# Reading a minibinder's interface with a Moumouvirus FNIP repeat protein

The starting design is a helical minibinder of 75 residues that lays its third and fourth helices against the target, an FNIP repeat-containing protein from Moumouvirus. All structures here are computer models, and the binding outcomes are predicted from them rather than measured.

Target sequence: MQKISKYVYFSKEYYYEEIKNVLYKYNFRRIRFIVNCRNYKNIPDGITHLTFRPSFNQLVKDFIPTSVTHLIFGWEFNQLIQGCIPNNVKYLEFGGHFNQSIKGCIPNSVTHLIFGELFNQSIEGCIPDSVTHLTFGWLFKRSIKNNIPNSVVYLKLYKKFYEKVKEDIPNNIFVDIY

Starting binder sequence: MEELIARMVEELLKNNTKETAKRYLREIESRGGTLKDAHDYLERYKRENGETEEINDVMHNVFEGYVELKQEQAQ

The predicted pose of the binder on its target:
Amino acid sequence: MQKISKYVYFSKEYYYEEIKNVLYKYNFRRIRFIVNCRNYKNIPDGITHLTFRPSFNQLVKDFIPTSVTHLIFGWEFNQLIQGCIPNNVKYLEFGGHFNQSIKGCIPNSVTHLIFGELFNQSIEGCIPDSVTHLTFGWLFKRSIKNNIPNSVVYLKLYKKFYEKVKEDIPNNIFVDIY
Amino acid sequence: MEELIARMVEELLKNNTKETAKRYLREIESRGGTLKDAHDYLERYKRENGETEEINDVMHNVFEGYVELKQEQAQ
Repeated sequence: MQKISKYVYFSKEYYYEEIKNVLYKYNFRRIRFIVNCRNYKNIPDGITHLTFRPSFNQLVKDFIPTSVTHLIFGWEFNQLIQGCIPNNVKYLEFGGHFNQSIKGCIPNSVTHLIFGELFNQSIEGCIPDSVTHLTFGWLFKRSIKNNIPNSVVYLKLYKKFYEKVKEDIPNNIFVDIY
Repeated sequence: MEELIARMVEELLKNNTKETAKRYLREIESRGGTLKDAHDYLERYKRENGETEEINDVMHNVFEGYVELKQEQAQ
């Protein structure tokens, strides 16, 4: 099993409330941070793994620090994200309810892009050439013809959608069907 | 709540229709439950019983039924 040292290094997850009073005193790096409250003014610089609680559903404009590389939205999150995702994010996962337009929203740093169960928006021109791993949820049924970048090597999608679009999938992609 | 969702899953495994899913989803919501509650139950069911085409089709119809139900309620 290949270990990614940053994940082994991050053996703990912190809720914001657990550490908010000491964040300015310590140089936190490569920690997993779970946001479970509204209206916090600042998430500390240096946080690399940011996960929102399932119930979090507020606008995130000017909220996510540029240090974040792994960004996971919770189940309820369904807000507009134009200009909200920082340019160092490599792993981007949306929750089950997210179904907003992503046009111009996904930075060219993203390599792993995971859409949730209800996502069904057009992806035309939306998936950056950095993406290598792409996951669609249960209800995605939009056109993929000419919309999957050549960089993609792993595509996960629902079997009955695959049967409808398989002619449009390039041959060298590993297709993980569920 | 869990008992209601378990009954939904059992019925859908026997006869997987969007109408059955919608009927249960209305009942789940009326009791304060959510789509997430149904989702979490189904993911646990898959971990414990294995992922099969049948359970994946049930999951699909639960989500499809949810969207249809919300569209009907919005009109």

Binder helix 3 places Leu35, Lys36 and His39 around the target's Trp75. Helix 4 crosses the target's loop residues Leu118, Trp138 and Leu139, while its acidic side chains pair with target lysines 141, 159 and 160.

Each candidate carries mutations to the baseline, the best binder so far, and is compared with it.

## Candidate 1

What happens on changing lysine 46 to glutamate, histidine 60 to asparagine and valine 67 to leucine?

Prediction: Computed binding drops sharply, and no reliable pose emerges. In the baseline, His60 rests against target Trp138 and Tyr158, and Val67 against target Leu139; Lys46 only grazes Trp138. The smaller asparagine may cover those rings poorly, but no mutation is isolated.

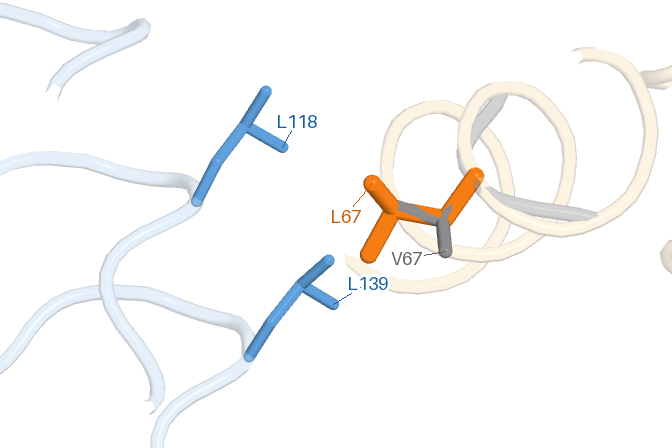
Valine 67 to leucine, overlaid on the baseline pose near target Leu118 and Leu139, with the old side chain gray, the new orange and target residues blue. Here and below, any dashes link polar atoms that lie close in one sampled model; the text follows the consensus of the predictions, so the two can differ.

## Candidate 2

How does the binder fare with histidine 39 to leucine, methionine 59 to tryptophan and glutamate 64 to tryptophan?

Prediction: It comes out far behind, without a dependable pose. Leucine cannot reproduce His39's hydrogen bond to target Glu117, nor tryptophan Glu64's salt bridge with target Lys141. Replacing Met59 might also crowd target Trp138.

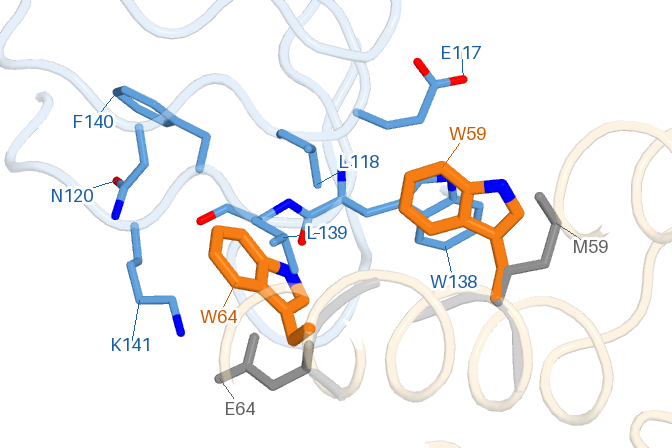
Methionine 59 and glutamate 64 to tryptophan, overlaid on the baseline pose near target Trp138, Leu139 and Lys141.

## Candidate 3

What follows from leucine 35 to phenylalanine, aspartate 57 to valine and glutamate 64 to isoleucine?

Prediction: Predicted binding is greatly reduced, with no trustworthy placement. The acids that paired with target Lys160 and Lys141 are gone, a plausible cause, though a larger residue at 35 may also fit badly beside target Trp75.

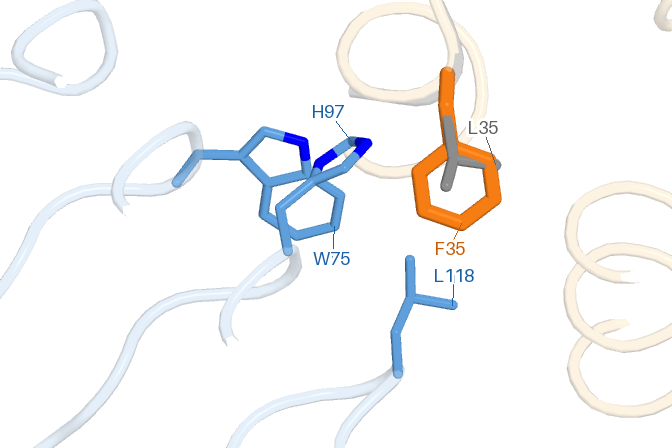
Leucine 35 to phenylalanine, overlaid on the baseline pose near target Trp75, His97 and Leu118.

## Candidate 4

What about histidine 39 to tryptophan with histidine 60 to asparagine?

Prediction: The pair is predicted to be very damaging and leaves the pose uncertain. Both histidines lay against target tryptophans, His39 on Trp75 and His60 on Trp138, so altering their size may disturb both helices' fit.

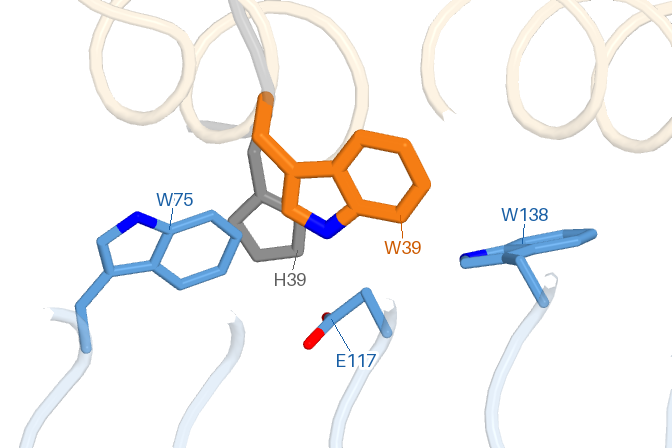
Histidine 39 to tryptophan, overlaid on the baseline pose near target Trp75, Glu117 and Trp138.

## Candidate 5

What does histidine 39 to arginine do alone?

Prediction: Predicted binding is improved, making this the baseline. Arginine still lies against target Trp75, and a salt bridge replaces the hydrogen bond to target Glu117. That charge pairing probably outweighs binder Phe63 losing touch with Trp75.

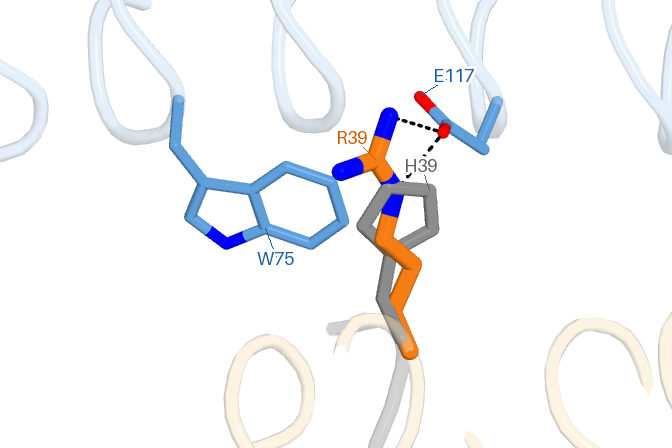
Histidine 39 to arginine, with target Trp75 and Glu117.

## Candidate 6

How does lysine 36 to leucine compare?

Prediction: Predicted binding is essentially unchanged, and the baseline keeps lysine. Leucine loses contact with target Pro54 but stays on Trp75, suggesting that the lysine's charge adds little.

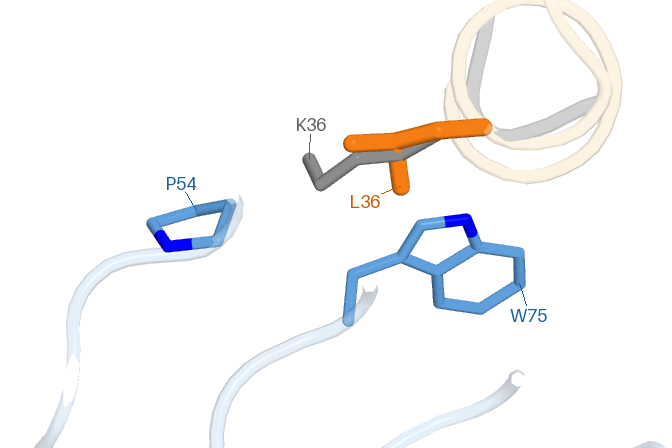
Lysine 36 to leucine, with target Pro54 and Trp75.

## Candidate 7

What results from leucine 35 to isoleucine, lysine 36 to arginine and lysine 46 to glutamate?

Prediction: Computed binding falls steeply, and no convincing pose remains. Isoleucine branches nearer the backbone and may not match Leu35's packing against target Trp75 and Leu118. The charge reversal at 46 is another suspect.

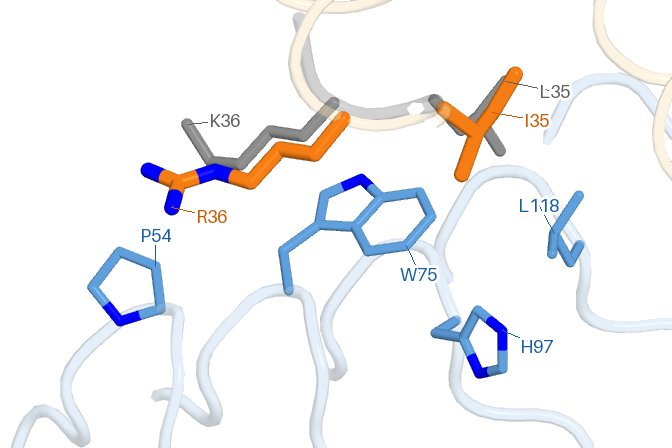
Leucine 35 to isoleucine and lysine 36 to arginine, with target Pro54, Trp75, His97 and Leu118.

## Candidate 8

What is the effect of glutamate 53 to leucine, aspartate 57 to glutamate and tyrosine 66 to phenylalanine?

Prediction: The candidate comes out behind. Leu53 touches target Lys159 without the former salt bridge. Glu57 still pairs with target Lys160 but loses the hydrogen bond to Tyr158. Phe66 packs against target His97 but lacks the hydroxyl that bonded to it. Any of these losses could contribute.

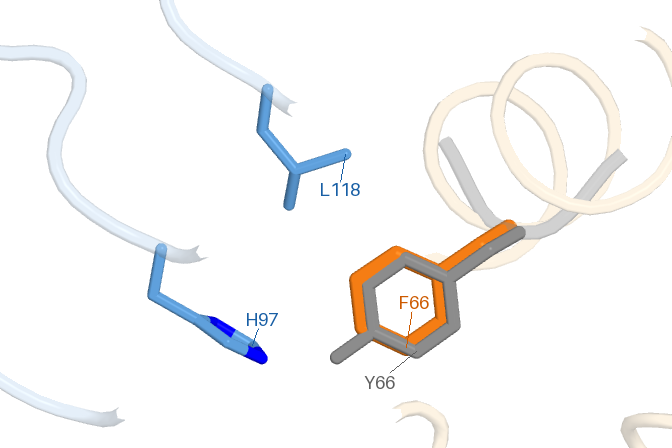
Tyrosine 66 to phenylalanine, with target His97 and Leu118.

## Candidate 9

What happens with arginine 39 to leucine?

Prediction: Predicted binding is greatly reduced. Leucine keeps contact with target Trp75 but forfeits the salt bridge to Glu117, and binder Leu35 slips off target Leu118. Hydrophobic contact alone appears insufficient here.

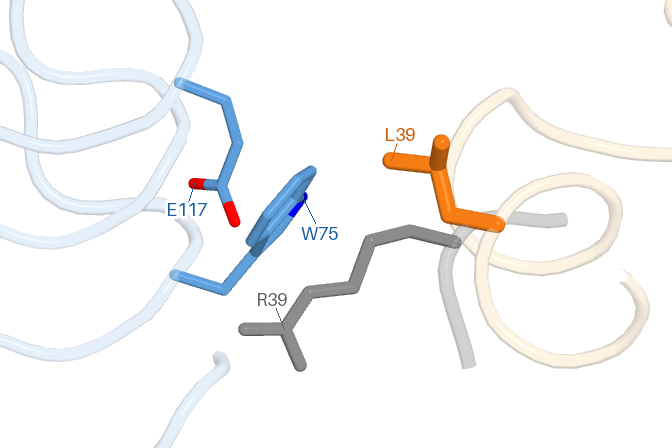
Arginine 39 to leucine, with target Trp75 and Glu117.

## Candidate 10

How do lysine 36 to arginine, glutamate 51 to tryptophan and phenylalanine 63 to histidine fare together?

Prediction: They are predicted to diminish binding severely, which the contacts hardly explain. Positions 36 and 63 keep their partners, and loop position 51 loses only a faint touch on target Tyr178. Possibly polar histidine is ill suited to target Leu118, Trp138 and Leu139.

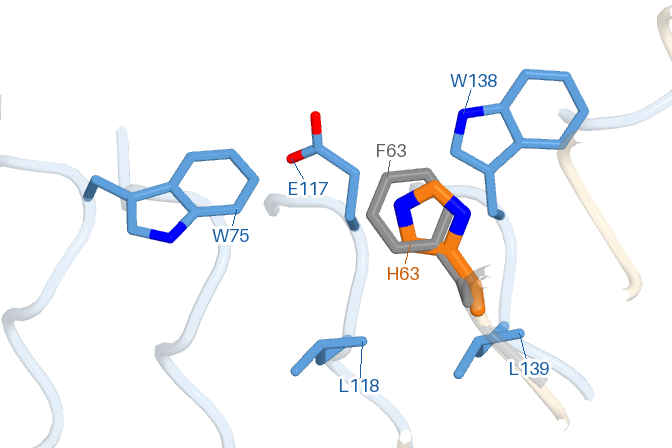
Phenylalanine 63 to histidine, with target Glu117, Leu118, Trp138 and Leu139.

## Candidate 11

What about glutamate 10 to alanine with arginine 39 to alanine?

Prediction: Computed binding goes down. Position 10, on helix 1, has no lasting target contact either way. Ala39 still reaches target Trp75 but cannot pair with Glu117, the likelier cause.

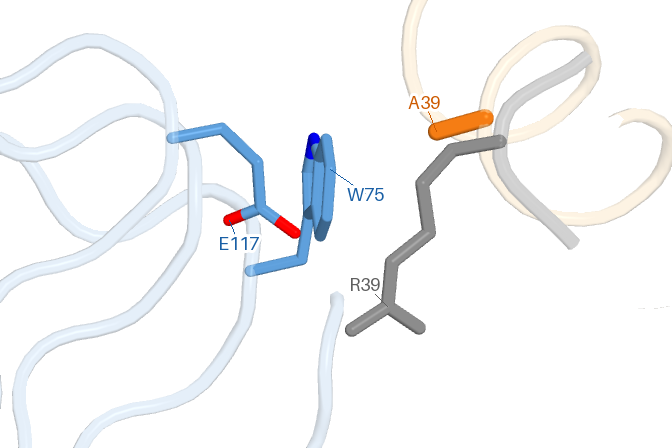
Arginine 39 to alanine, with target Trp75 and Glu117.

## Candidate 12

What follows from histidine 60 to arginine and glutamate 64 to tyrosine?

Prediction: The candidate falls far behind. Arg60 keeps target Trp138 and Tyr158 and adds Leu139, but Tyr64 only brushes Leu139 and Lys141. Losing the Lys141 salt bridge while adding positive charge nearby may be responsible.

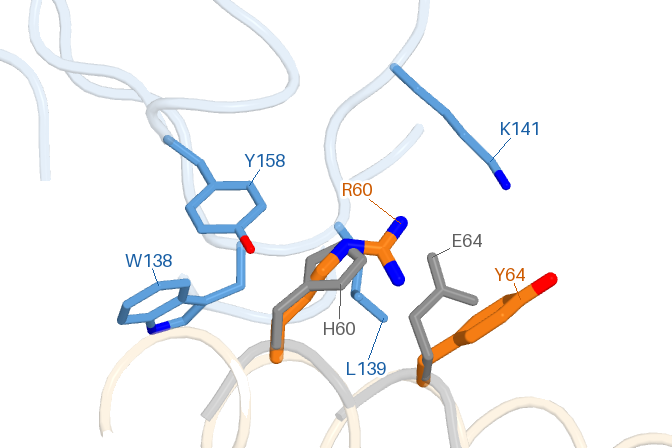
Histidine 60 to arginine and glutamate 64 to tyrosine, with target Trp138, Leu139, Lys141 and Tyr158.

## Candidate 13

What do lysine 46 to arginine and phenylalanine 63 to leucine do?

Prediction: Together they are predicted to be advantageous and enter the baseline. Arg46 packs against target Trp138, which lysine only grazed, while Leu63 retains phenylalanine's partners. Binder His60 gains target Leu139 as Val67 loosens from it, and binder Glu43 now sits near the like-charged target Glu117. Closer packing around Trp138 may explain the gain, but neither mutation can be credited alone.

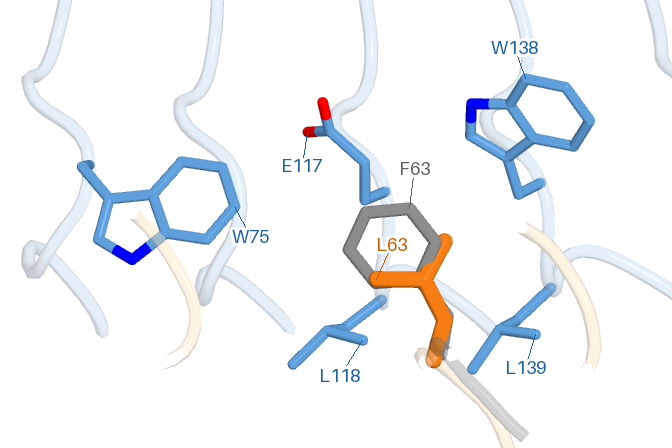
Phenylalanine 63 to leucine, with target Glu117, Leu118, Trp138 and Leu139.

## Candidate 14

How do histidine 60 to tryptophan and valine 67 to isoleucine compare?

Prediction: Predicted binding is reduced. Ile67 gains packing on target Leu118, but Trp60 loses histidine's contact with target Trp138, including a hydrogen bond to its backbone. Binder Asp57 also loses its bond to target Tyr158, suggesting the larger ring disturbs its neighbors.

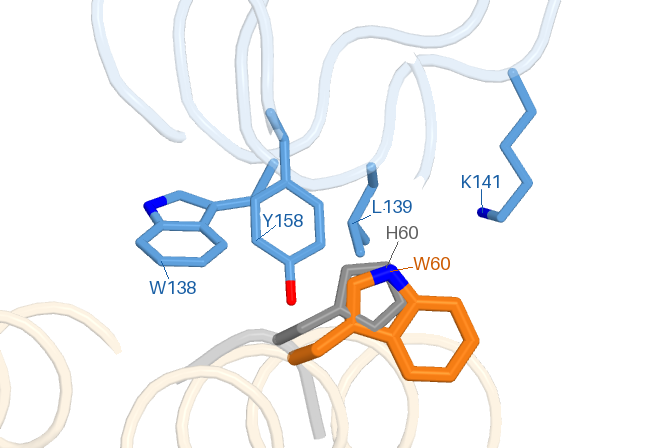
Histidine 60 to tryptophan, with target Trp138, Leu139 and Tyr158.

## Candidate 15

What results from glutamate 43 to isoleucine, glutamate 64 to lysine and valine 67 to isoleucine?

Prediction: Computed binding plunges, with no reliable pose. Removing the acid near target Glu117 should ease repulsion, but Lys64 puts a positive charge where glutamate paired with target Lys141, which may cost much more.

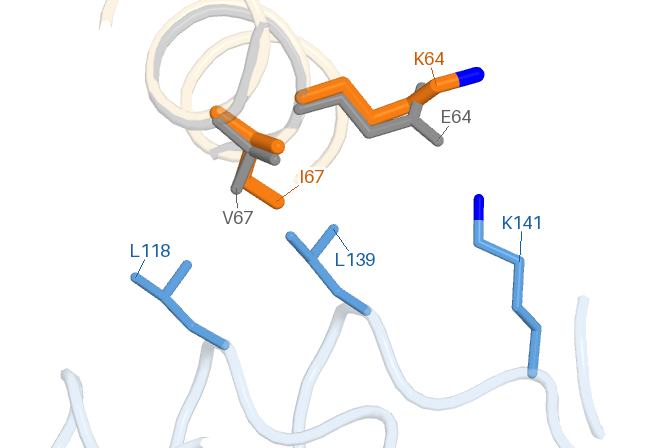
Glutamate 64 to lysine and valine 67 to isoleucine, overlaid on the baseline pose near target Leu118, Leu139 and Lys141.

## Candidate 16

What happens with glutamate 43 to lysine, arginine 46 to methionine and glutamate 53 to phenylalanine?

Prediction: The set is predicted to boost binding and becomes the baseline. Lys43 removes the like-charge pairing with target Glu117, though it and Met46 only skim Trp138. Glu53 had been making just faint contact with target Lys159 and Lys160, whereas Phe53 packs against Lys159, Ile177 and Tyr178.

Binder Asn56 gains hydrogen bonds to target Trp138 and packing on Tyr178, while His60 loses its bond to that tryptophan's backbone and its Leu139 contact. Charge relief and new packing are both plausible contributors.

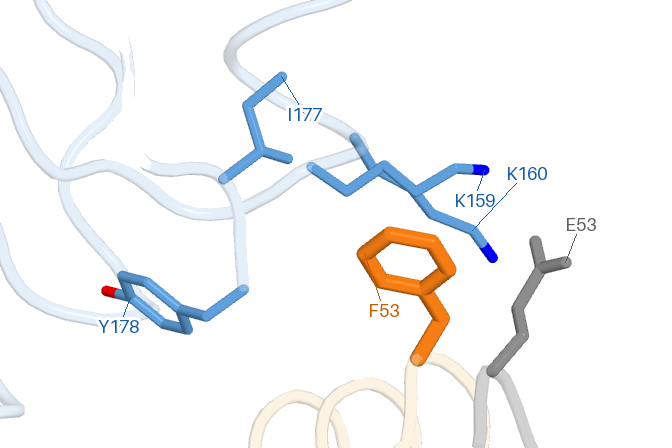
Glutamate 53 to phenylalanine, with target Lys159, Ile177 and Tyr178.

## Candidate 17

What about lysine 36 to arginine, asparagine 56 to proline and glutamate 64 to isoleucine?

Prediction: Predicted binding is greatly reduced, and the pose is unresolved. Proline may kink helix 4 and cannot replace Asn56's side-chain bonding to target Trp138, while isoleucine cannot form a salt bridge with target Lys141.

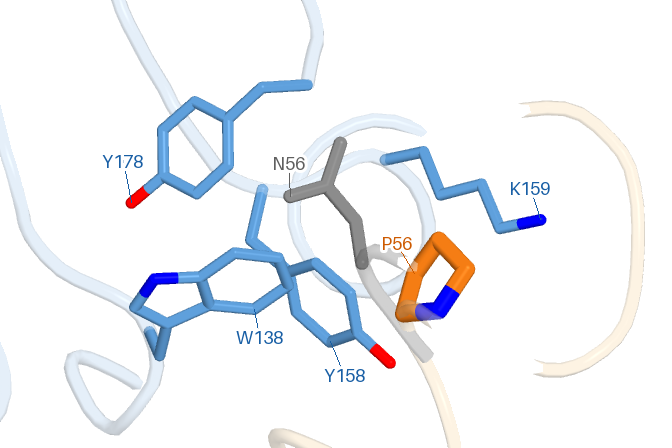
Asparagine 56 to proline, overlaid on the baseline pose near target Trp138, Tyr158 and Tyr178.

## The final design

Candidate 16 is the best overall, far ahead of the start in the prediction and with a confidently modeled interface. It carries Arg39, Lys43, Met46, Phe53 and Leu63.

Final binder sequence: MEELIARMVEELLKNNTKETAKRYLREIESRGGTLKDARDYLKRYMRENGETFEINDVMHNVLEGYVELKQEQAQ

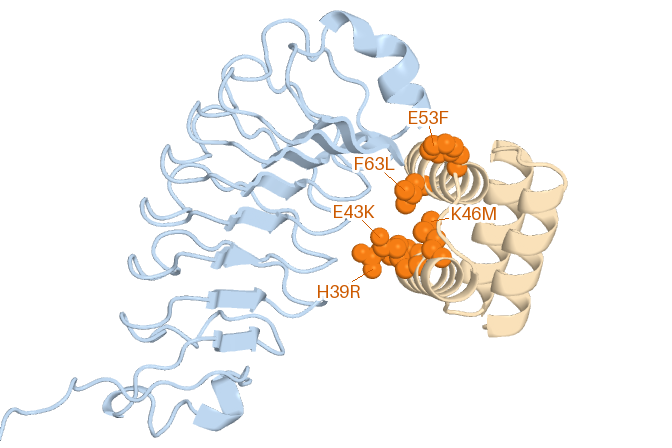
The final complex, with the target pale blue, the binder pale orange and side chains differing from the start as orange spheres.

## What this target wants

The predictions favor a hydrophobic center flanked by matched charges. The clearest preference is arginine at binder position 39, lying on target Trp75 and pairing with Glu117. Position 36 accepts lysine or leucine.

The remaining evidence comes from combined mutations. It favors leucine at binder positions 35 and 63 and phenylalanine at 53, packing respectively against target Trp75, the Leu118–Trp138–Leu139 patch, and Ile177 with Tyr178. Binder Asn56, Met59 and His60 surround target Trp138. Binder Asp57 and Glu64 supply acids for target Lys160 and Lys141, and binder Tyr66 offers a hydroxyl to target His97.

The predictions argue against a nonpolar residue at 39 and, more tentatively, an acid at 43 or 46, a polar ring at 63 and proline within helix 4. Every candidate replacing His60 or Glu64 falls behind in the prediction, although neither is ever changed alone.